# Recognition of a DUF6318 domain by a minibinder

The target is a DUF6318 domain-containing protein from Actinomyces graevenitzii.

Target sequence: MTPELEASKKRALATPPPPKPELITVNSDDGAIATAKYWVQLHYYIYTTGKTNEYKELCPGSNQGCAGAITNAHNNHAGGGWADPIEVRFTDAFRRSELPDSVVIQVNYERSAFLQYHGDGKIQNYAQEQRWAAVELNYKNGQWIVVRQKDEESN

Starting binder: MRKPRSLLEAIFMIDEANDDEAQELLDMVVASGALPEVVGMDVAEFREFLRREFKRLPSQRPPER

In silico complex, binder last:
């Protein structure tokens, strides 16, 4: 592995987790919004570091999307892979009203370009993207948890 | 299966649906008249339609509260 790749991996594995928002314990739309933003940050953090504990705490075991992302991040890191640190810049966040019996937050964000390094030596390039997520949350046992989500490139 | 009340709810439901459940969802959406564009689709086409609609959804006006 080249000195540049070794430095890249060292930097990735040393990335600190995004801070848990204080508002995660507040049963309000602002609490849900802060938690949805935290989910987006963790969603990328797990690929950079392979550390999934905070993401697992946020997502109940029944959340199929989170379970798949955890498995993918684990498998890439177990094979010797990692990803560059990924920056997220939030541009908007608000509660959507289509599901009145539920809390769904729209989060618009810019996600930095980054490289993903696979254990077989393959390097995947991800361009900078404008993205959004729909994050459905429940307030349970004194904090917000993420029960369903979907994210996608926006225009 | 419960009838979806919005495009977003249908999108969440389709992601969790097996093919039989997806067919049931498609039939309900067709019967509702809310999405005439999906009339005549099979399940695979319906899944792809909802994926495309999700990509467009953040630029669309939110429904009223």
């Amino acid at each position: 592995m080249t000195p540049e790749l070794e430095a890249s991996k060292k930097r990735a594995l040393a990335t600190p987790p995004p801070p848990k928002p204080e508002l995660i314990t507040v049963n309000s739309d602002d609490g849900a919004i802060a938690t949805a933003k935290y989910w987006v940050q963790l969603h990328y953090y797990i690929y950079t570091t392979g550390k999934t504990n905070e993401y697992k705490e946020l997502c109940p075991g029944s959340n199929q999307g989170c379970a798949g992302a955890i498995t993918n991040a684990h498998n890439n890191h177990a094979g010797g892979g990692w990803a560059d640190p990924i920056e997220v810049r939030f541009t908007d966040a608000f509660r959507r009203s289509e599901l009145p019996d539920s809390v769904v937050i729209q989060v618009n964000y810019e996600r930095s370009a980054f490289l993903q390094y696979h254990g077989d030596g393959k390097i995947q390039n991800y361009a900078q993207e404008q993205r959004w997520a729909a994050v459905e949350l429940n307030y349970k046992n004194g904090q917000w948890i993420v029960v369903r989500q979907k994210d996608e490139e926006s225009n | 299966m419960r009838k979806p009340r919005s495009l977003l709810e249908a999108i969440f439901m389709i992601d969790e649906a097996n093919d039989d459940e997806a067919q049931e969802l498609l039939d309900m959406v067709v019967a509702s008249g809310a999405l005439p564009e999906v009339v005549g689709m099979d399940v695979a086409e319906f899944r792809e339609f909802l994926r495309r609609e999700f990509k467009r959804l953040p630029s669309q006006r939110p429904p009223e509260r």

Every structure and outcome described here is a computational prediction, not a measurement.

## Helix 1 and the loop before it

The first variant carries L8H and F12H in binder helix 1, and is far inferior to the starting design by the score. Originally, L8 only grazes the target, while F12 lies against target L99, V104, A134, E136, R148 and Q149. The variant cannot be placed on the target with confidence. Polar histidines probably suit this partly hydrophobic patch poorly, though their separate effects are unknown.

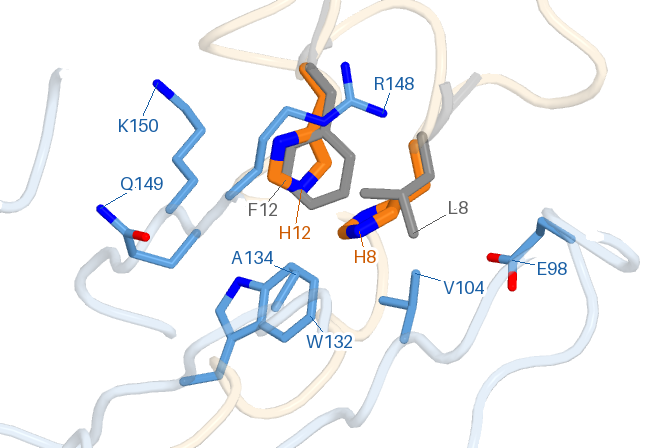
L8H and F12H are laid onto the earlier pose near target V104, A134 and R148, with old side chains gray, new ones orange and target residues blue. Here and below, any dashes link polar atoms that lie close in one sampled model; the discussion ignores those that don't recur across predictions.

S6W, in the binder's opening loop, is inferior by the score. Serine rests against target E98, whereas tryptophan finds no stable partner, and binder R5 loses its salt bridge to target D101. The bulky ring may displace the loop.

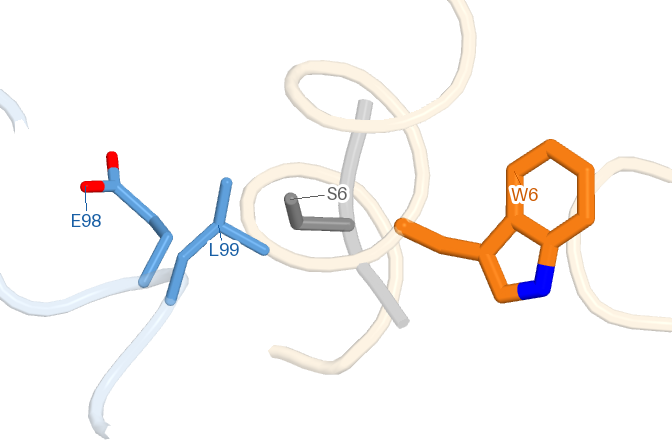
S6W is shown with target E98 and L99.

Pairing E9H with F12V gives a far inferior variant. Binder position 9 moves from target L99 to R148, and valine keeps only R148 of phenylalanine's many neighbors. The whole pose shifts. Losing the broad ring is a plausible cause, but an acid beside the target arginine disappears too.

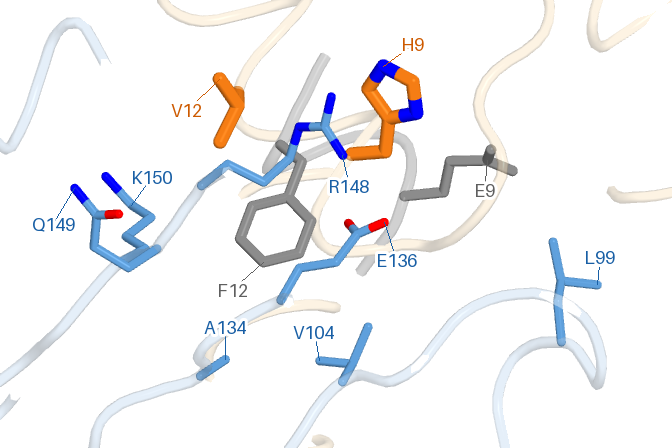
E9H and F12V are shown with target L99, V104, A134 and R148.

## Both flanks of the interface

R5K in the opening loop, together with F54W in helix 3, is far inferior by the score. In the current lead, still the starting design, R5 pairs with target D101, while F54 lies against target W132, A134 and K150 through E152. No reliable pose emerges for the variant, so its contacts cannot explain the result.

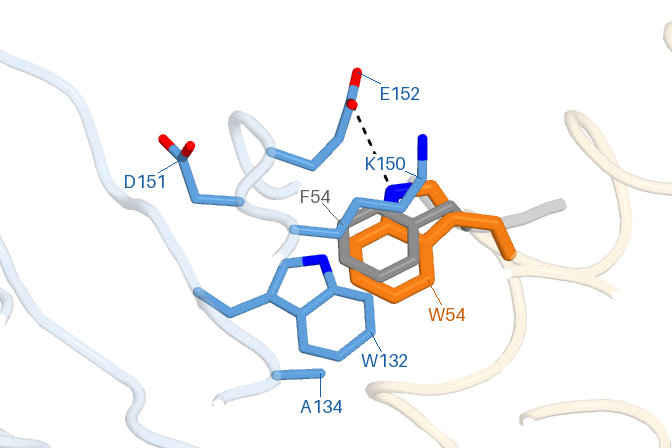
F54W is shown with target W132, A134, K150, D151 and E152.

The score rates I11L, in helix 1, inferior. Both side chains touch target K150, but with leucine the pose shifts: binder E9 leaves target L99 and binder F12 leaves target A134. Moving a branch in the side chain may be enough to reseat the helix.

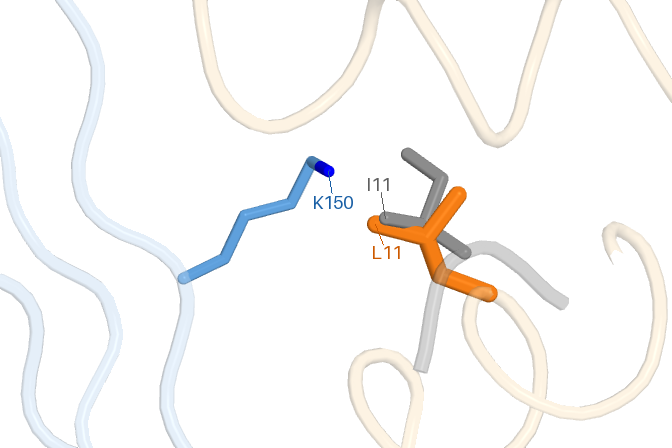
I11L is shown with target K150.

M13G, in the same helix, proves far inferior. Methionine merely brushes target R148, yet the glycine variant has no dependable pose. Glycine is flexible and a poor helix former, so the damage probably lies in the binder's own fold.

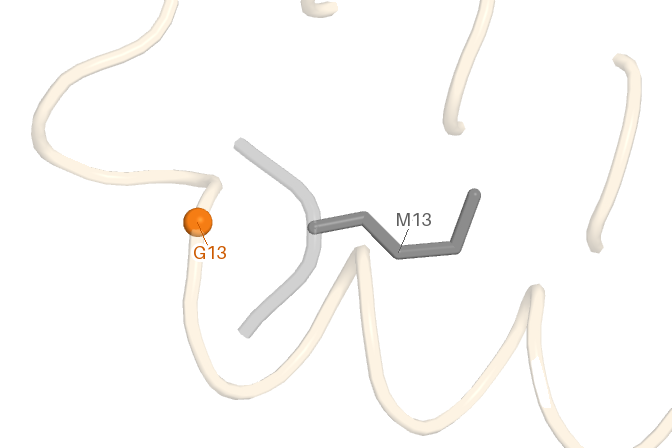
M13G is shown with no target residue close enough to be drawn.

F54W alone is inferior to the current lead. Tryptophan keeps phenylalanine's neighbors and adds a hydrogen bond to target E152, but the backbone hydrogen bond to target W132 is lost. The larger ring may fit less comfortably. Since this setback is smaller than that of the earlier pair, R5K probably contributed there.

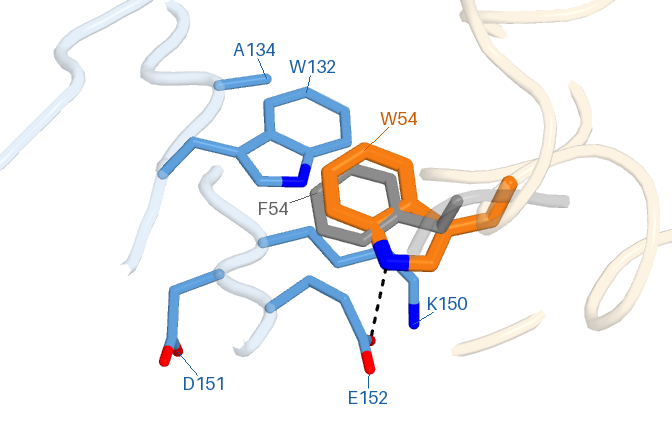
F54W is shown with target W132, A134, K150, D151 and E152.

## Charged and aromatic groups on the target face

E9D, in helix 1, is far superior by the score. Aspartate keeps glutamate's contact with target L99 and adds a salt bridge to target R148. The charge is unchanged, so the gain probably comes from geometry: the shorter side chain holds its carboxylate where the arginine can meet it. This variant becomes the current lead.

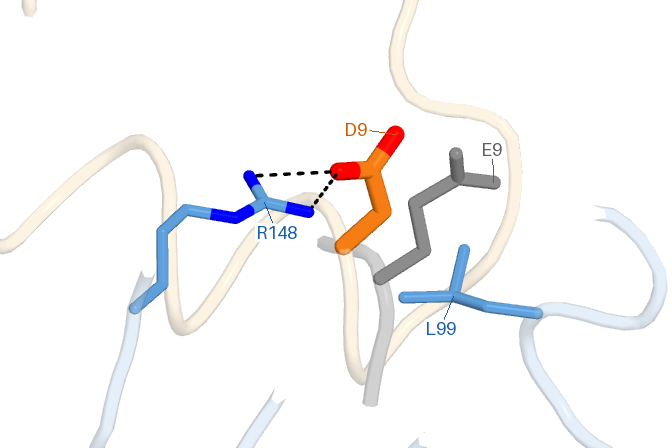
E9D is shown with target L99 and R148.

Adding K55R and P58M in helix 3 yields a superior variant. Lysine simply rests against target E152, whereas arginine forms a salt bridge with it, touches target W132 and hydrogen bonds to the backbone of target E153 and S154. Proline touches only target W132, but methionine also reaches target Q106, A133 and A134, with a backbone hydrogen bond to Q106.

Arginine offers more hydrogen bond donors, and methionine a longer nonpolar surface. Either or both could account for the gain, and both join E9D in the current lead.

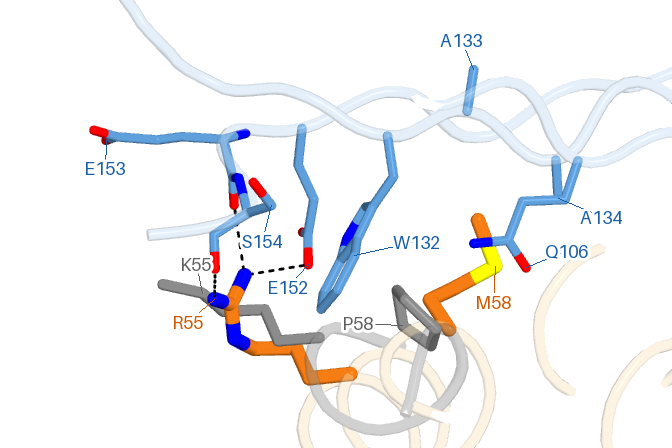
K55R and P58M are shown with target Q106, W132, A134 and E152.

R61K, in the binder's tail, is about level by the score. Lysine, like arginine, forms a salt bridge to target D92 and touches target F94, so either positive side chain seems to serve. The current lead keeps R61.

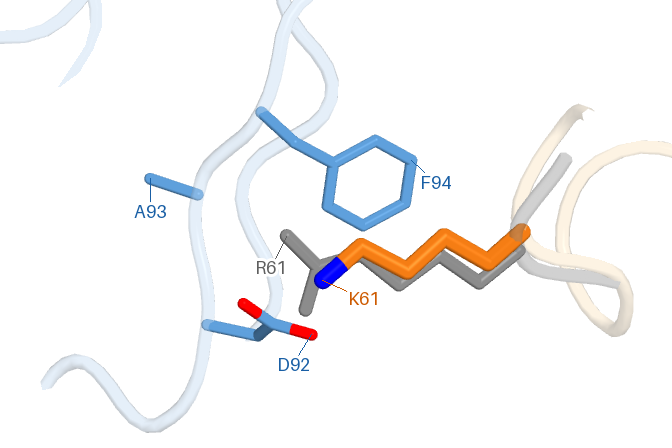
R61K is shown with target D92, A93 and F94.

## Around target K150 and E152

The combination of I11L and R51K is inferior. Leucine only skims target K150, against which isoleucine sits, and lysine loses arginine's marginal contact with target E152. Because I11L also fared worse alone, it is the likelier cause.

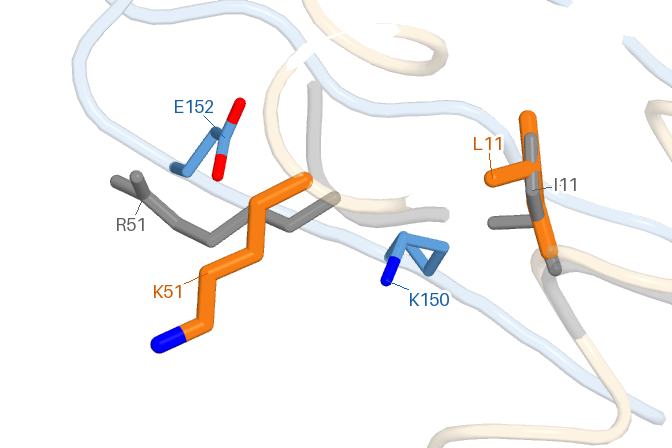
I11L and R51K are shown with target K150 and E152.

With R5M and F54R, the variant is far inferior by the score. Binder R5 touches target L99 in the current lead, but methionine makes no lasting contact. Arginine at 54 gains a salt bridge to target E152, yet gives up target A134 and brings positive charge close to target K150. Repulsion and lost packing may outweigh the new ion pair, although R5M could share the responsibility.

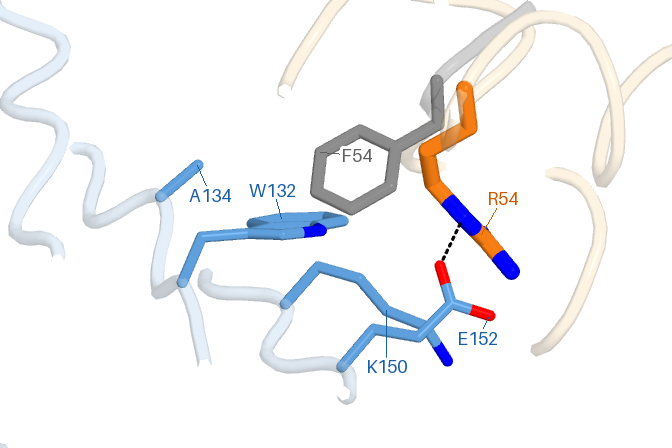
F54R is shown with target W132, A134, K150 and E152.

## The rim of the interface

E16R in helix 1, with L57F in helix 3, is inferior to the current lead. Binder position 16 turns from target R148 to Q64. Phenylalanine keeps leucine's backbone hydrogen bond to target R96 and adds packing against target R96 and E98. A positive charge near the target arginine may be unfavorable, but the ring's effect cannot be separated from it.

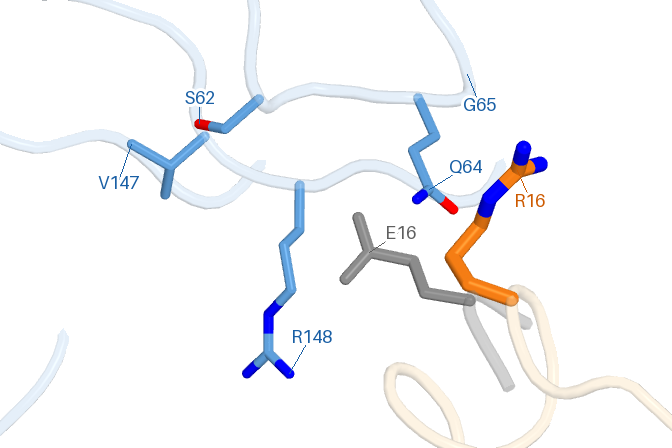
E16R is shown with target Q64, V147 and R148.

The score also finds S6N with F54W inferior. Asparagine preserves serine's hydrogen bond to the backbone of target E98 and additionally touches target L99. Tryptophan again hydrogen bonds to target E152, but loses phenylalanine's contact with target W132. Its earlier showing alone makes F54W the main suspect.

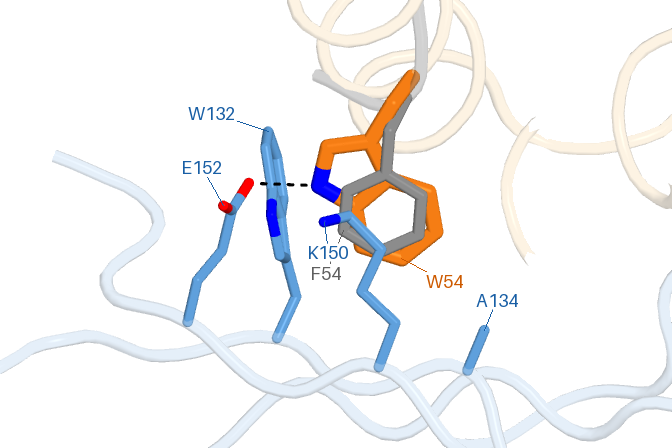
F54W is shown with target W132, A134, K150 and E152.

E64R, near the binder's C terminus, leaves the score essentially unchanged. Neither side chain holds a steady contact with the target, which probably explains why reversing the charge matters so little. The substitution is not kept.

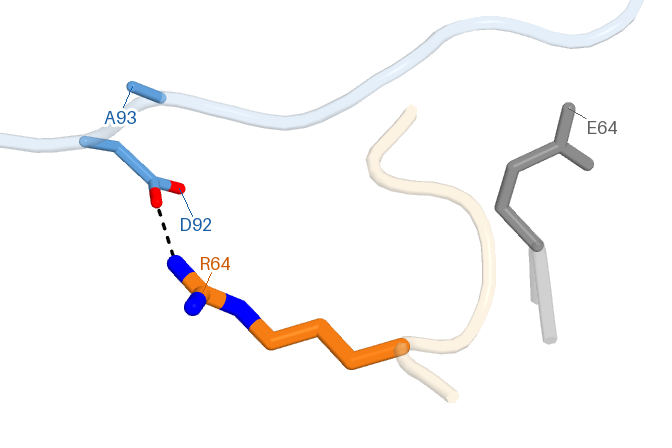
E64R is shown near target D92 and A93, with the old binder laid onto the new pose.

E16D with L57S is on a par with the current lead. Aspartate leaves target R148 for Q64, as arginine did, so that contact appears dispensable here. Serine retains the backbone hydrogen bond to target R96 and adds another to that residue, while binder Q60 loses its own. These exchanges may cancel, and neither substitution is carried forward.

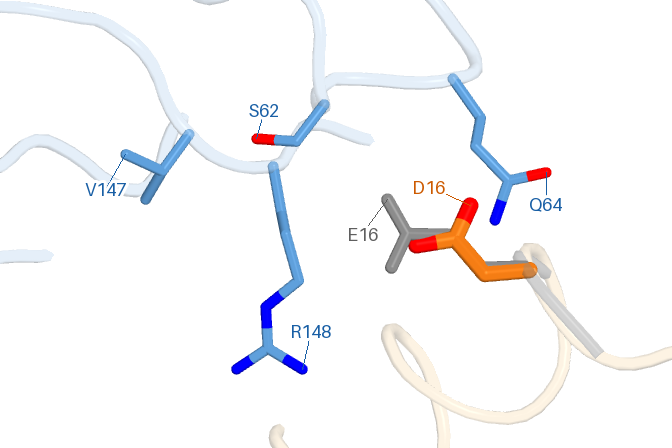
E16D is shown with target Q64, V147 and R148.

## The interface as a whole

The best design carries E9D, K55R and P58M. It is far superior to the starting design by the score, and its interface is predicted with confidence.

Final binder: MRKPRSLLDAIFMIDEANDDEAQELLDMVVASGALPEVVGMDVAEFREFLRREFRRLMSQRPPER

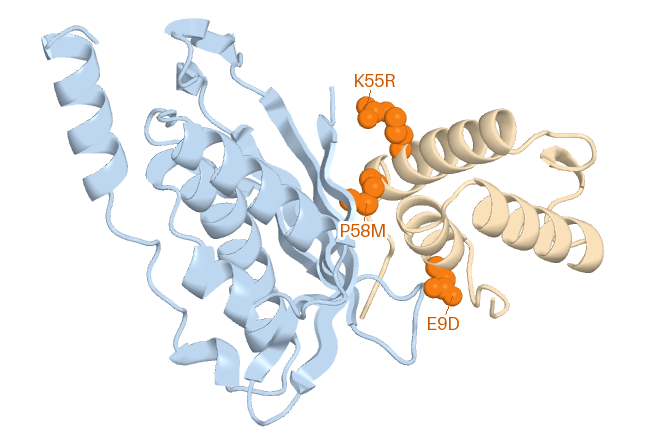
The final complex is shown with the target pale blue, the binder pale orange and the side chains that differ from the start as orange spheres.

The predictions favor two phenylalanines at the center of the interface: binder F12 across target L99, V104 and A134, and binder F54 between target W132 and K150. The clearest single preference is a short acid at binder position 9, paired with target R148. In helix 3, arginine at 55 facing target E152 and methionine at 58 against target W132 are favored as a pair.

At the edges, the modelled binder does well with isoleucine at 11, serine at 6 and either arginine or lysine at 61, beside target D92. Binder position 64 appears indifferent to the sign of its charge.

The predictions disfavor glycine at 13, leucine at 11 and tryptophan at 6 or 54. On the less direct evidence of paired substitutions, they also argue against smaller or polar residues at 12, replacing R5, and placing positive charge at 54 or 16, close to target K150 and R148.